Side-chain recognition of cytochrome c6 by a minibinder

The target is chloroplastic cytochrome c6 from Arabidopsis thaliana.

Target sequence: QTLDIQRGATLFNRACIGCHDTGGNIIQPGATLFTKDLERNGVDTEEEIYRVTYFGKGRMPGFGEKCTPRGQCTFGPRLQDEEIKLLAEFVKFQADQGWPTVSTD

Starting binder sequence: SPGSYRLLPVPLKKDKLGRPRVLVVARNKETGEERVEVLTFKSKKEMKKWLKENGFPLTEEHYKEAKKWVEENIPPEYVDQVDFDELFQ

A model of the two together, with the target as the first chain:
């Protein structure tokens, strides 16, 4: 539903864009959110994107409320399970389309 | 509390939306593994409050360590986003 994608886009701009603007990755160029990188890294389904967003992977910290230990998790605000679900749906949706520009009026 | 991690903040220029940012390296003291993220704040005041609350007095030792980390880890095309002047005003 387009409302859920818009909610995901808003959350992405709030929480993820610092590293992942336009689906990229300013820290690890080979770990972008484009489909080729998602597939290479084994994170190409909504379920895997959710899990990585929740617990972290590699240099990316986890954002879930139950992420532990704290040093492996964001030092910013934690995200609710529903918010991470919306983010995973948004990321998968954008990756399948090649990260087109999204209006977030 | 004495944690199993050590933080190294690296100040960045504001993002495209004018929001202050800090790149935060979290090194696990036991394993040496690093997590890296960019925190974005509503204002410079909130960014400085976060730095203070997380135990980062702005010292020359932190500046030297952050500069070395940037030289070793940040891809050349992103080095211009680093802004150490934010730490020293």
């Amino acid at each position: 539903q387009t409302l859920d994608i818009q909610r995901g886009a808003t959350l992405f701009n709030r929480a993820c864009i610092g590293c992942h603007d336009t689906g990229g990755n300013i820290i690890q160029p080979g770990a972008t959110l484009f489909t080729k990188d998602l597939e290479r890294n084994g994170v190409d389904t909504e379920e895997e994107i959710y899990r990585v967003t929740y617990f972290g992977k590699g240099r990316m910290p986890g954002f879930g409320e139950k992420c532990t230990p704290r040093g492996q998790c964001t030092f910013g605000p934690r995200l609710q399970d529903e918010e991470i679900k919306l983010l995973a749906e948004f990321v998968k949706f954008q990756a399948d389309q090649g990260w087109p520009t999204v209006s977030t009026d | 509390s004495p944690g199993s991690y050590r933080l190294l903040p690296v100040p960045l220029k504001k993002d495209k939306l004018g929001r202050p940012r800090v790149l935060v390296v979290a090194r696990n003291k036991e394993t040496g593994e690093e997590r890296v993220e960019v925190l974005t704040f509503k204002s410079k005041k909130e960014m400085k409050k976060w730095l203070k609350e997380n135990g980062f007095p702005l010292t020359e030792e932190h500046y030297k360590e952050a500069k070395k980390w940037v030289e070793e880890n940040i891809p050349p095309e992103y080095v211009d986003q680093v802004d150490f002047d934010e730490l020293f005003q």

All structures here are predicted, and every statement about binding is inferred from them without measurement.

1. R35Q, in the binder's third strand, comes out about level in the prediction with the starting design, which is the initial reference. Arg35 lies against target Arg59 and Gln72 and hydrogen-bonds to the backbone of Gly58. Gln35 keeps the packing, adds target Pro61 and bonds instead to the backbone of Gln72 and Cys73. A neutral amide apparently compensates for the lost bond by finding other partners. The reference is unchanged.

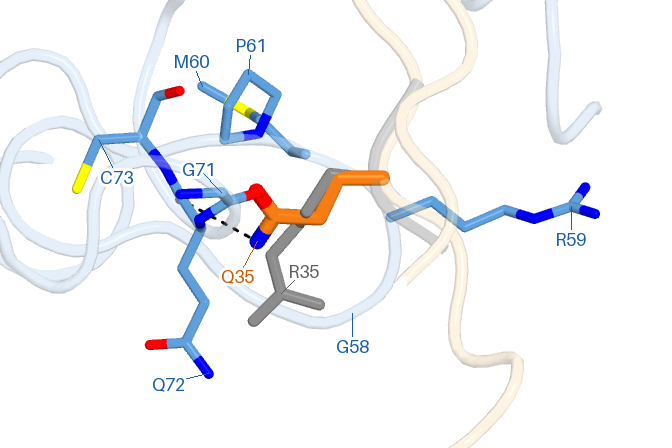
R35Q, with the old side chain in gray, the new one in orange and target residues, including Gly58, Arg59 and Gln72, in blue. In every panel, a dashed line is a polar contact in that particular model; the description keeps to bonds found in a majority of the models.

2. R35N also leaves predicted binding much as it was. The shorter amide gives up arginine's contacts with target Gly58 and Arg59, but still touches Gln72 and hydrogen-bonds to the backbone of Gly71 and Gln72. This part of the target seems to offer enough backbone groups to accommodate polar side chains of different lengths. Arg35 stays in the reference.

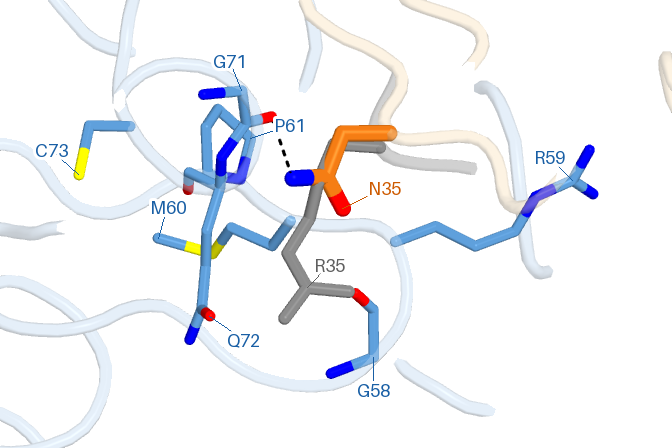
R35N among target residues Gly58, Arg59, Gly71 and Gln72.

3. V36Y, at the next position of the same strand, underperforms in silico and is dropped. Val36 rests against target Ile27 and Arg59, and its main chain hydrogen-bonds to that of Arg59. Tyr36 only grazes Arg59, the binder shifts, and the salt bridge from binder Glu34 to that arginine disappears. The aromatic ring is probably too large for a place where the two backbones approach closely.

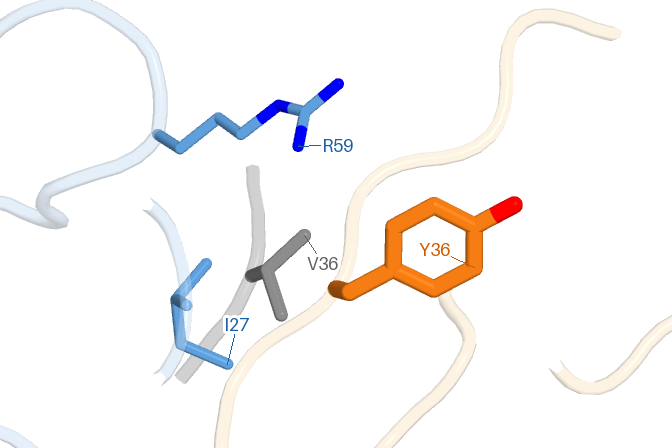
V36Y beside target Ile27 and Arg59.

4. N54D, in the binder's first helix, makes no appreciable difference to predicted binding. Asn54 has only marginal contact with target Arg70, and Asp54 finds no lasting partner despite its complementary charge. The binder settles differently, bringing its Pro2 against target Arg70 while losing the salt bridge between its Glu34 and target Arg59. Such gains and losses may cancel, and the replacement is not kept.

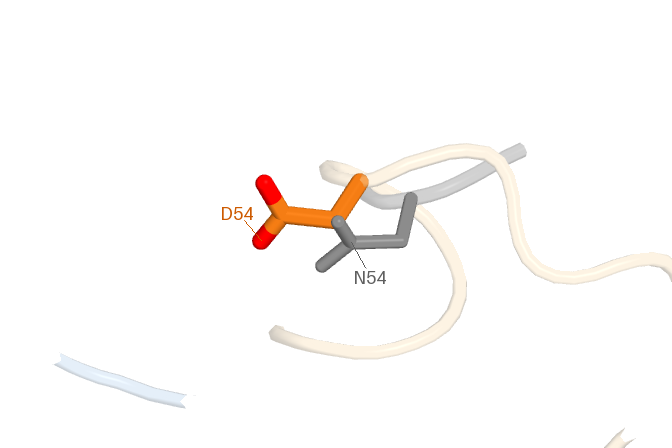
N54D, with the old binder laid onto the new pose and no target residue near enough to draw.

5. With V36L, predicted binding is slightly weaker, so valine stays. Leucine preserves the contact with target Ile27 but loses both the packing and the main-chain hydrogen bond with Arg59. As the pose shifts, binder Glu34 and Asn73 also let go of that arginine. Taken with the tyrosine mutant, this suggests that hydrophobicity alone is insufficient: the site seems to suit the compact, beta-branched valine, which also favors a strand conformation.

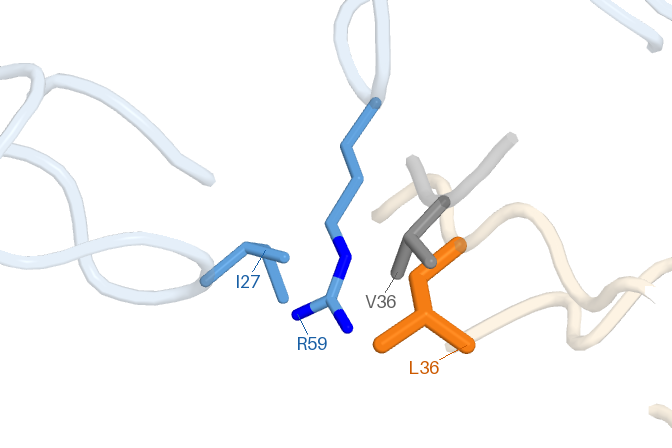
V36L beside target Ile27 and Arg59.

6. Y5W, in the binder's first strand, comes out behind in the prediction and is set aside. Tryptophan touches target Gly71 and Phe75 just as tyrosine does, so the local contacts do not explain the result. Farther away, target Arg59 loses its hydrogen bonds to the main chain of binder Val36 and to binder Asn73. The larger ring may disturb the seating of the binder.

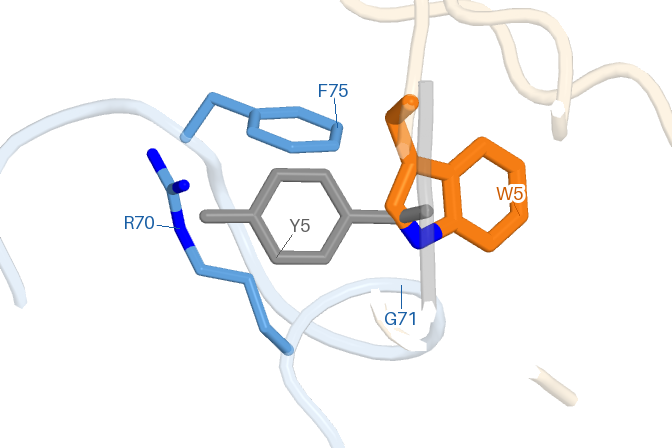
Y5W with target Arg70, Gly71 and Phe75.

7. R35K outperforms the reference in silico and takes its place. Lys35 retains arginine's hydrogen bond to the backbone of target Gly58 and its contacts with Arg59 and Gln72, while adding a bond to the backbone of Met60 and contact with Pro61. A slender, flexible chain ending in a small ammonium group plausibly fits the carbonyls of this loop better than a broad guanidinium does. Unlike the amides, lysine gains partners without surrendering Gly58.

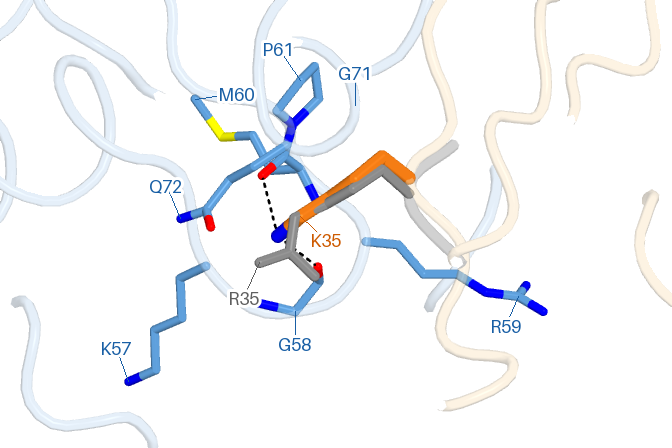
R35K with target Gly58, Arg59, Met60, Pro61 and Gln72.

8. E37N, in the loop just after the third strand, roughly matches the new Lys35 reference in the prediction and is not adopted. Like Glu37, Asn37 sits against target Pro61 and Thr74 and hydrogen-bonds to Thr74 and the backbone of Phe75. Since a short neutral amide reproduces this pattern, a negative charge does not appear indispensable here.

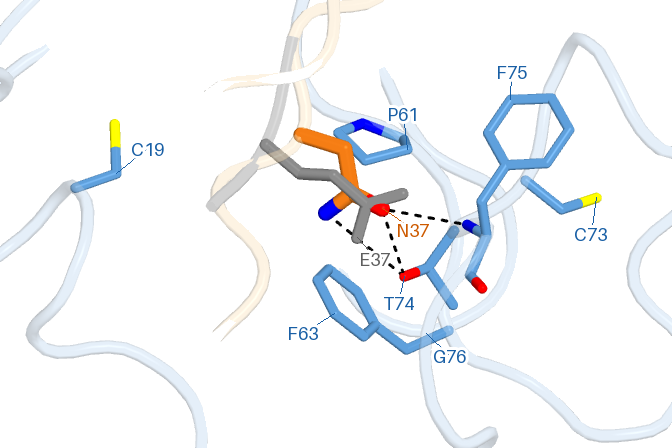
E37N with target Pro61, Thr74 and Phe75.

9. G3S, in the loop at the binder's amino terminus, has essentially no effect on predicted binding. Neither glycine nor serine engages the target consistently, so the added hydroxyl has no evident role at the interface. Nearby, binder Tyr5 gains a hydrogen bond to target Gln72 and loses contact with Phe75. The reference keeps Gly3.

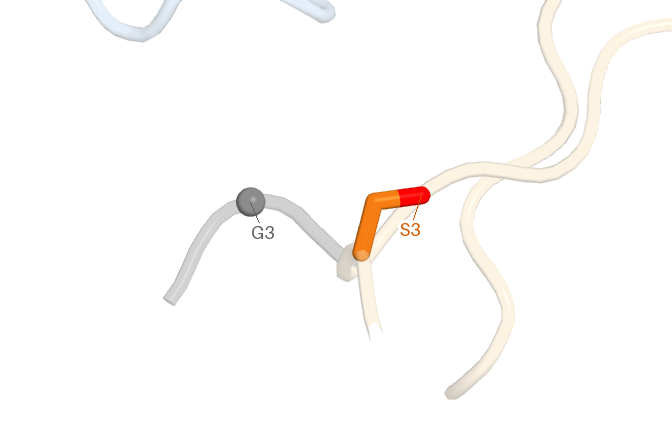
G3S, with the old binder laid onto the new pose and no target residue within drawing range.

10. Y5W, now made alongside Lys35, gives weaker predicted binding. In this reference Tyr5 lies against target Arg70, Gly71 and Phe75. Trp5 touches Gly71 and Gln72, forfeiting the aromatic contact, and binder Lys35 loses its hold on target Met60 and Pro61. In both backgrounds, tryptophan comes with lost bonds between the third strand and the target, suggesting that its bulk is hard to accommodate. Tyrosine is retained.

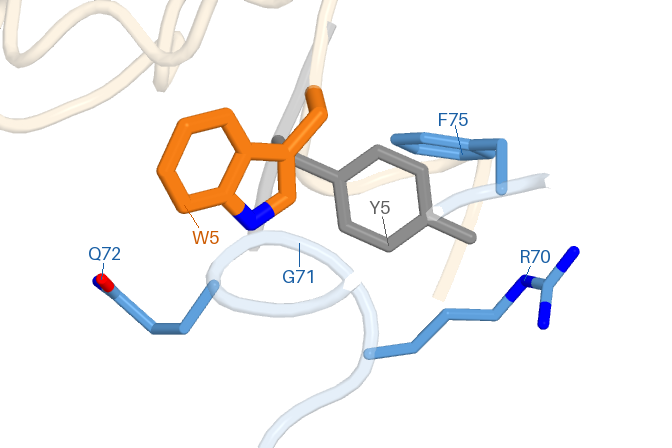
Y5W with target Arg70, Gly71, Gln72 and Phe75.

11. E37Q falls behind in the prediction and is discarded. Gln37 keeps glutamate's contacts with target Pro61, Thr74 and the Phe75 backbone, and also leans against Phe75, while binder Leu39 loses contact with that residue. These small differences do not readily explain the outcome. Nor can loss of charge be the whole reason, because asparagine is tolerated.

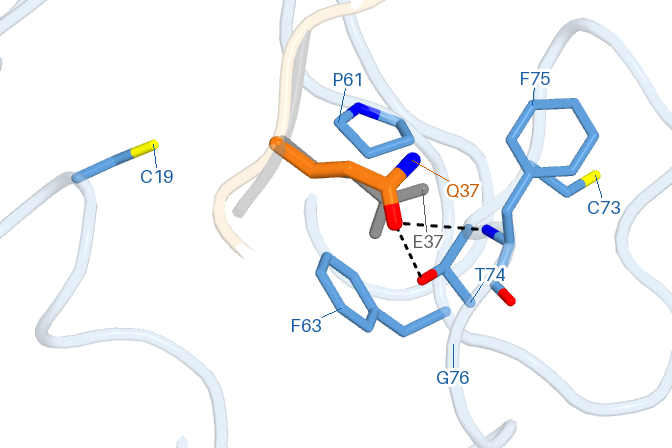
E37Q with target Pro61, Thr74 and Phe75.

12. For Y78N, in the loop after the binder's second helix, predicted binding is about the same. Tyr78 touches target Ile26, and Asn78 maintains that contact while adding a hydrogen bond to the Ile26 backbone. Losses elsewhere, including those between binder Lys35 and target Met60 and Pro61, may offset the new bond. The ring seems dispensable, although Tyr78 remains in the reference.

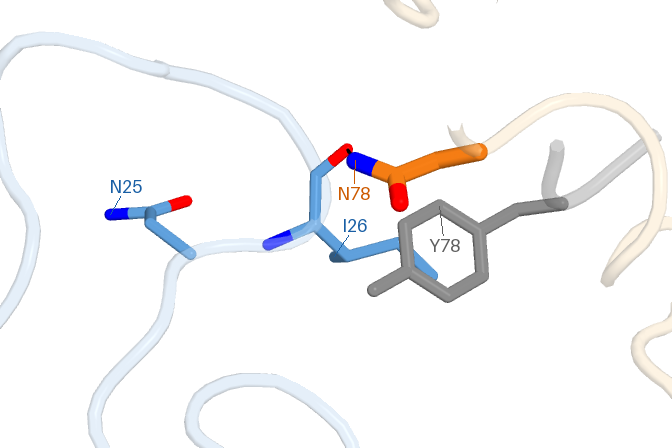
Y78N beside target Asn25 and Ile26.

13. P75N, in the same binder loop, comes out slightly ahead in the prediction and joins Lys35 in the reference. Where Pro75 simply touches target Ile26, Asn75 lies along Ile26, Ile27 and Pro29, hydrogen-bonds to the backbone of Asn25 and pairs its own main chain with that of Ile26. Proline lacks a backbone NH, so replacing it supplies a donor as well as a polar side chain, which probably suits this target loop. The gain may be tempered by lost contacts between binder Lys35 and target Met60, and between binder Leu39 and target Phe75.

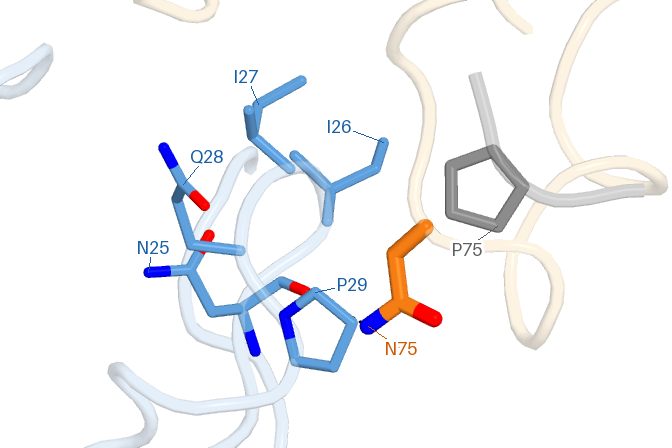
P75N with target Asn25, Ile26, Ile27 and Pro29.

14. E37Q, repeated with Asn75 present, again underperforms in silico. Glutamine preserves glutamate's interactions and adds packing against target Phe75 and a hydrogen bond to the backbone of Cys73. Elsewhere, binder Leu12 parts from target Ile26, and binder Lys16 from target Ile17 and Asp21. The cause remains unclear, but extra local contacts evidently do not guarantee stronger predicted binding. Glu37 stays.

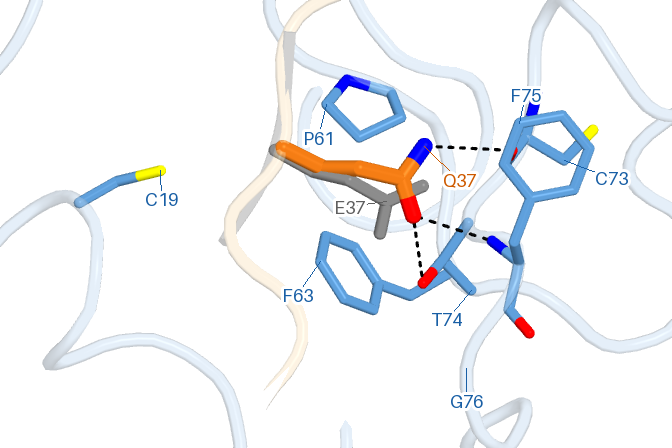
E37Q with target Pro61, Cys73, Thr74 and Phe75.

15. K35D weakens predicted binding and is not carried forward. Lys35 hydrogen-bonds to the backbone of target Gly58 and fits against Gly58, Arg59 and Gln72, whereas Asp35 makes only glancing contact in this region. Aspartate is short and, unlike the other side chains tried here, cannot donate a hydrogen bond to a carbonyl. That limitation seems to matter more than any attraction to target Arg59.

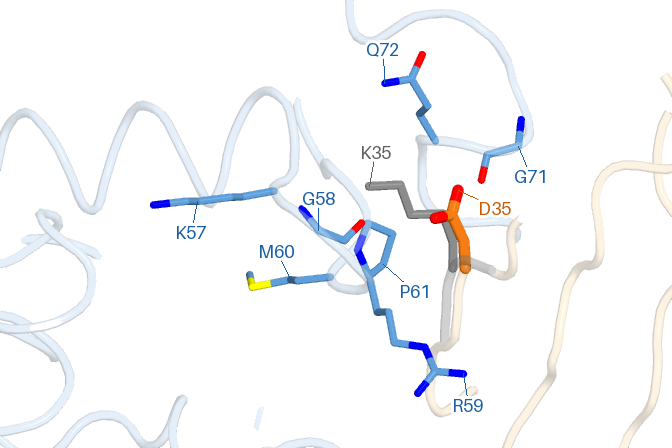
K35D among target Gly58, Arg59, Gly71 and Gln72.

16. E37K comes out far behind in the prediction, leaving the reference as it is. Lys37 still hydrogen-bonds to target Thr74 and touches Phe75, but loses glutamate's contact with Pro61 and its bond to the Phe75 backbone. Binder Leu7 also separates from target Phe75. Glutamate and both amides can accept a hydrogen bond from a backbone NH, which the lysine side chain cannot. This, perhaps with the reversed charge, may explain the size of the penalty.

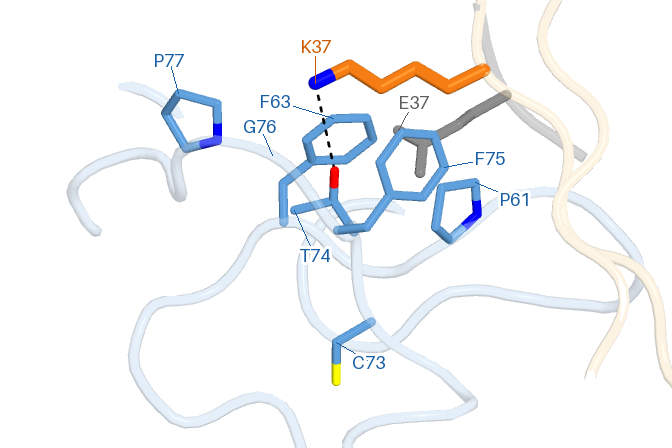
E37K with target Pro61, Thr74, Phe75 and Gly76.

17. V24P, in the binder's second strand, slightly outperforms the reference in silico and is kept. Neither valine nor proline makes sustained contact with the target, so the effect is presumably indirect. Binder Lys35 regains its bond to the backbone of target Met60, and binder Leu39 and Trp50 close against target Phe75. Proline's restricted backbone may help position these residues, though the contacts do not establish how.

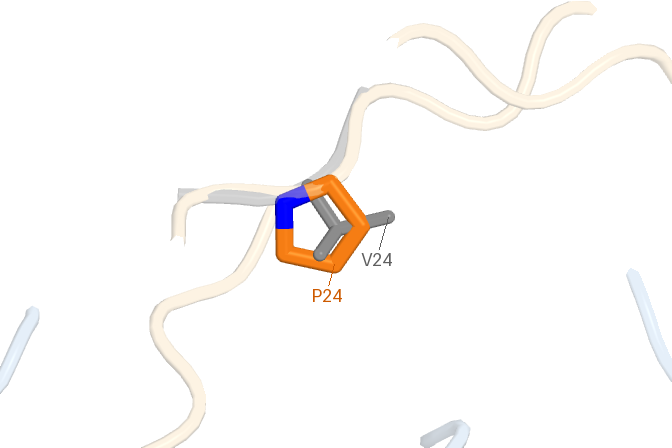
V24P, with no target residue close enough to be drawn.

The best design overall is R35K/P75N/V24P. It comes out far ahead of the starting design in the prediction, although confidence in its modelled interface is only moderate.

Final binder sequence: SPGSYRLLPVPLKKDKLGRPRVLPVARNKETGEEKVEVLTFKSKKEMKKWLKENGFPLTEEHYKEAKKWVEENINPEYVDQVDFDELFQ

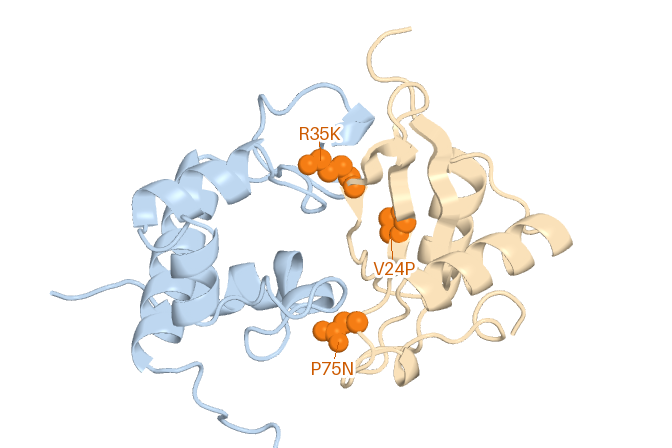
The whole final complex, with the target in pale blue, the binder in pale orange and the side chains that differ from the start as orange spheres.

The predictions favor a binder that hydrogen-bonds to the backbone of the target's loops, chiefly through binder positions 35 to 37. Position 35 does best with lysine, a long, slim donor that reaches target Gly58 and Met60. Position 36 suits a compact valine, pairing its main chain with target Arg59 while binder Glu34 and Asn73 engage the same arginine. Position 37 favors glutamate, with asparagine tolerated, as a partner for target Thr74 and the Phe75 backbone.

Around this center, the favored design gathers its Tyr5, Leu7, Ala26, Leu39 and Trp50 against target Phe75. Smaller predicted gains come from asparagine at binder position 75, which bonds along target Asn25 to Ile27, and from proline at binder position 24, outside the contact surface. The binder replacements that the predictions disfavor are tryptophan at 5, aspartate at 35, the larger leucine or tyrosine at 36, and glutamine or, above all, lysine at 37.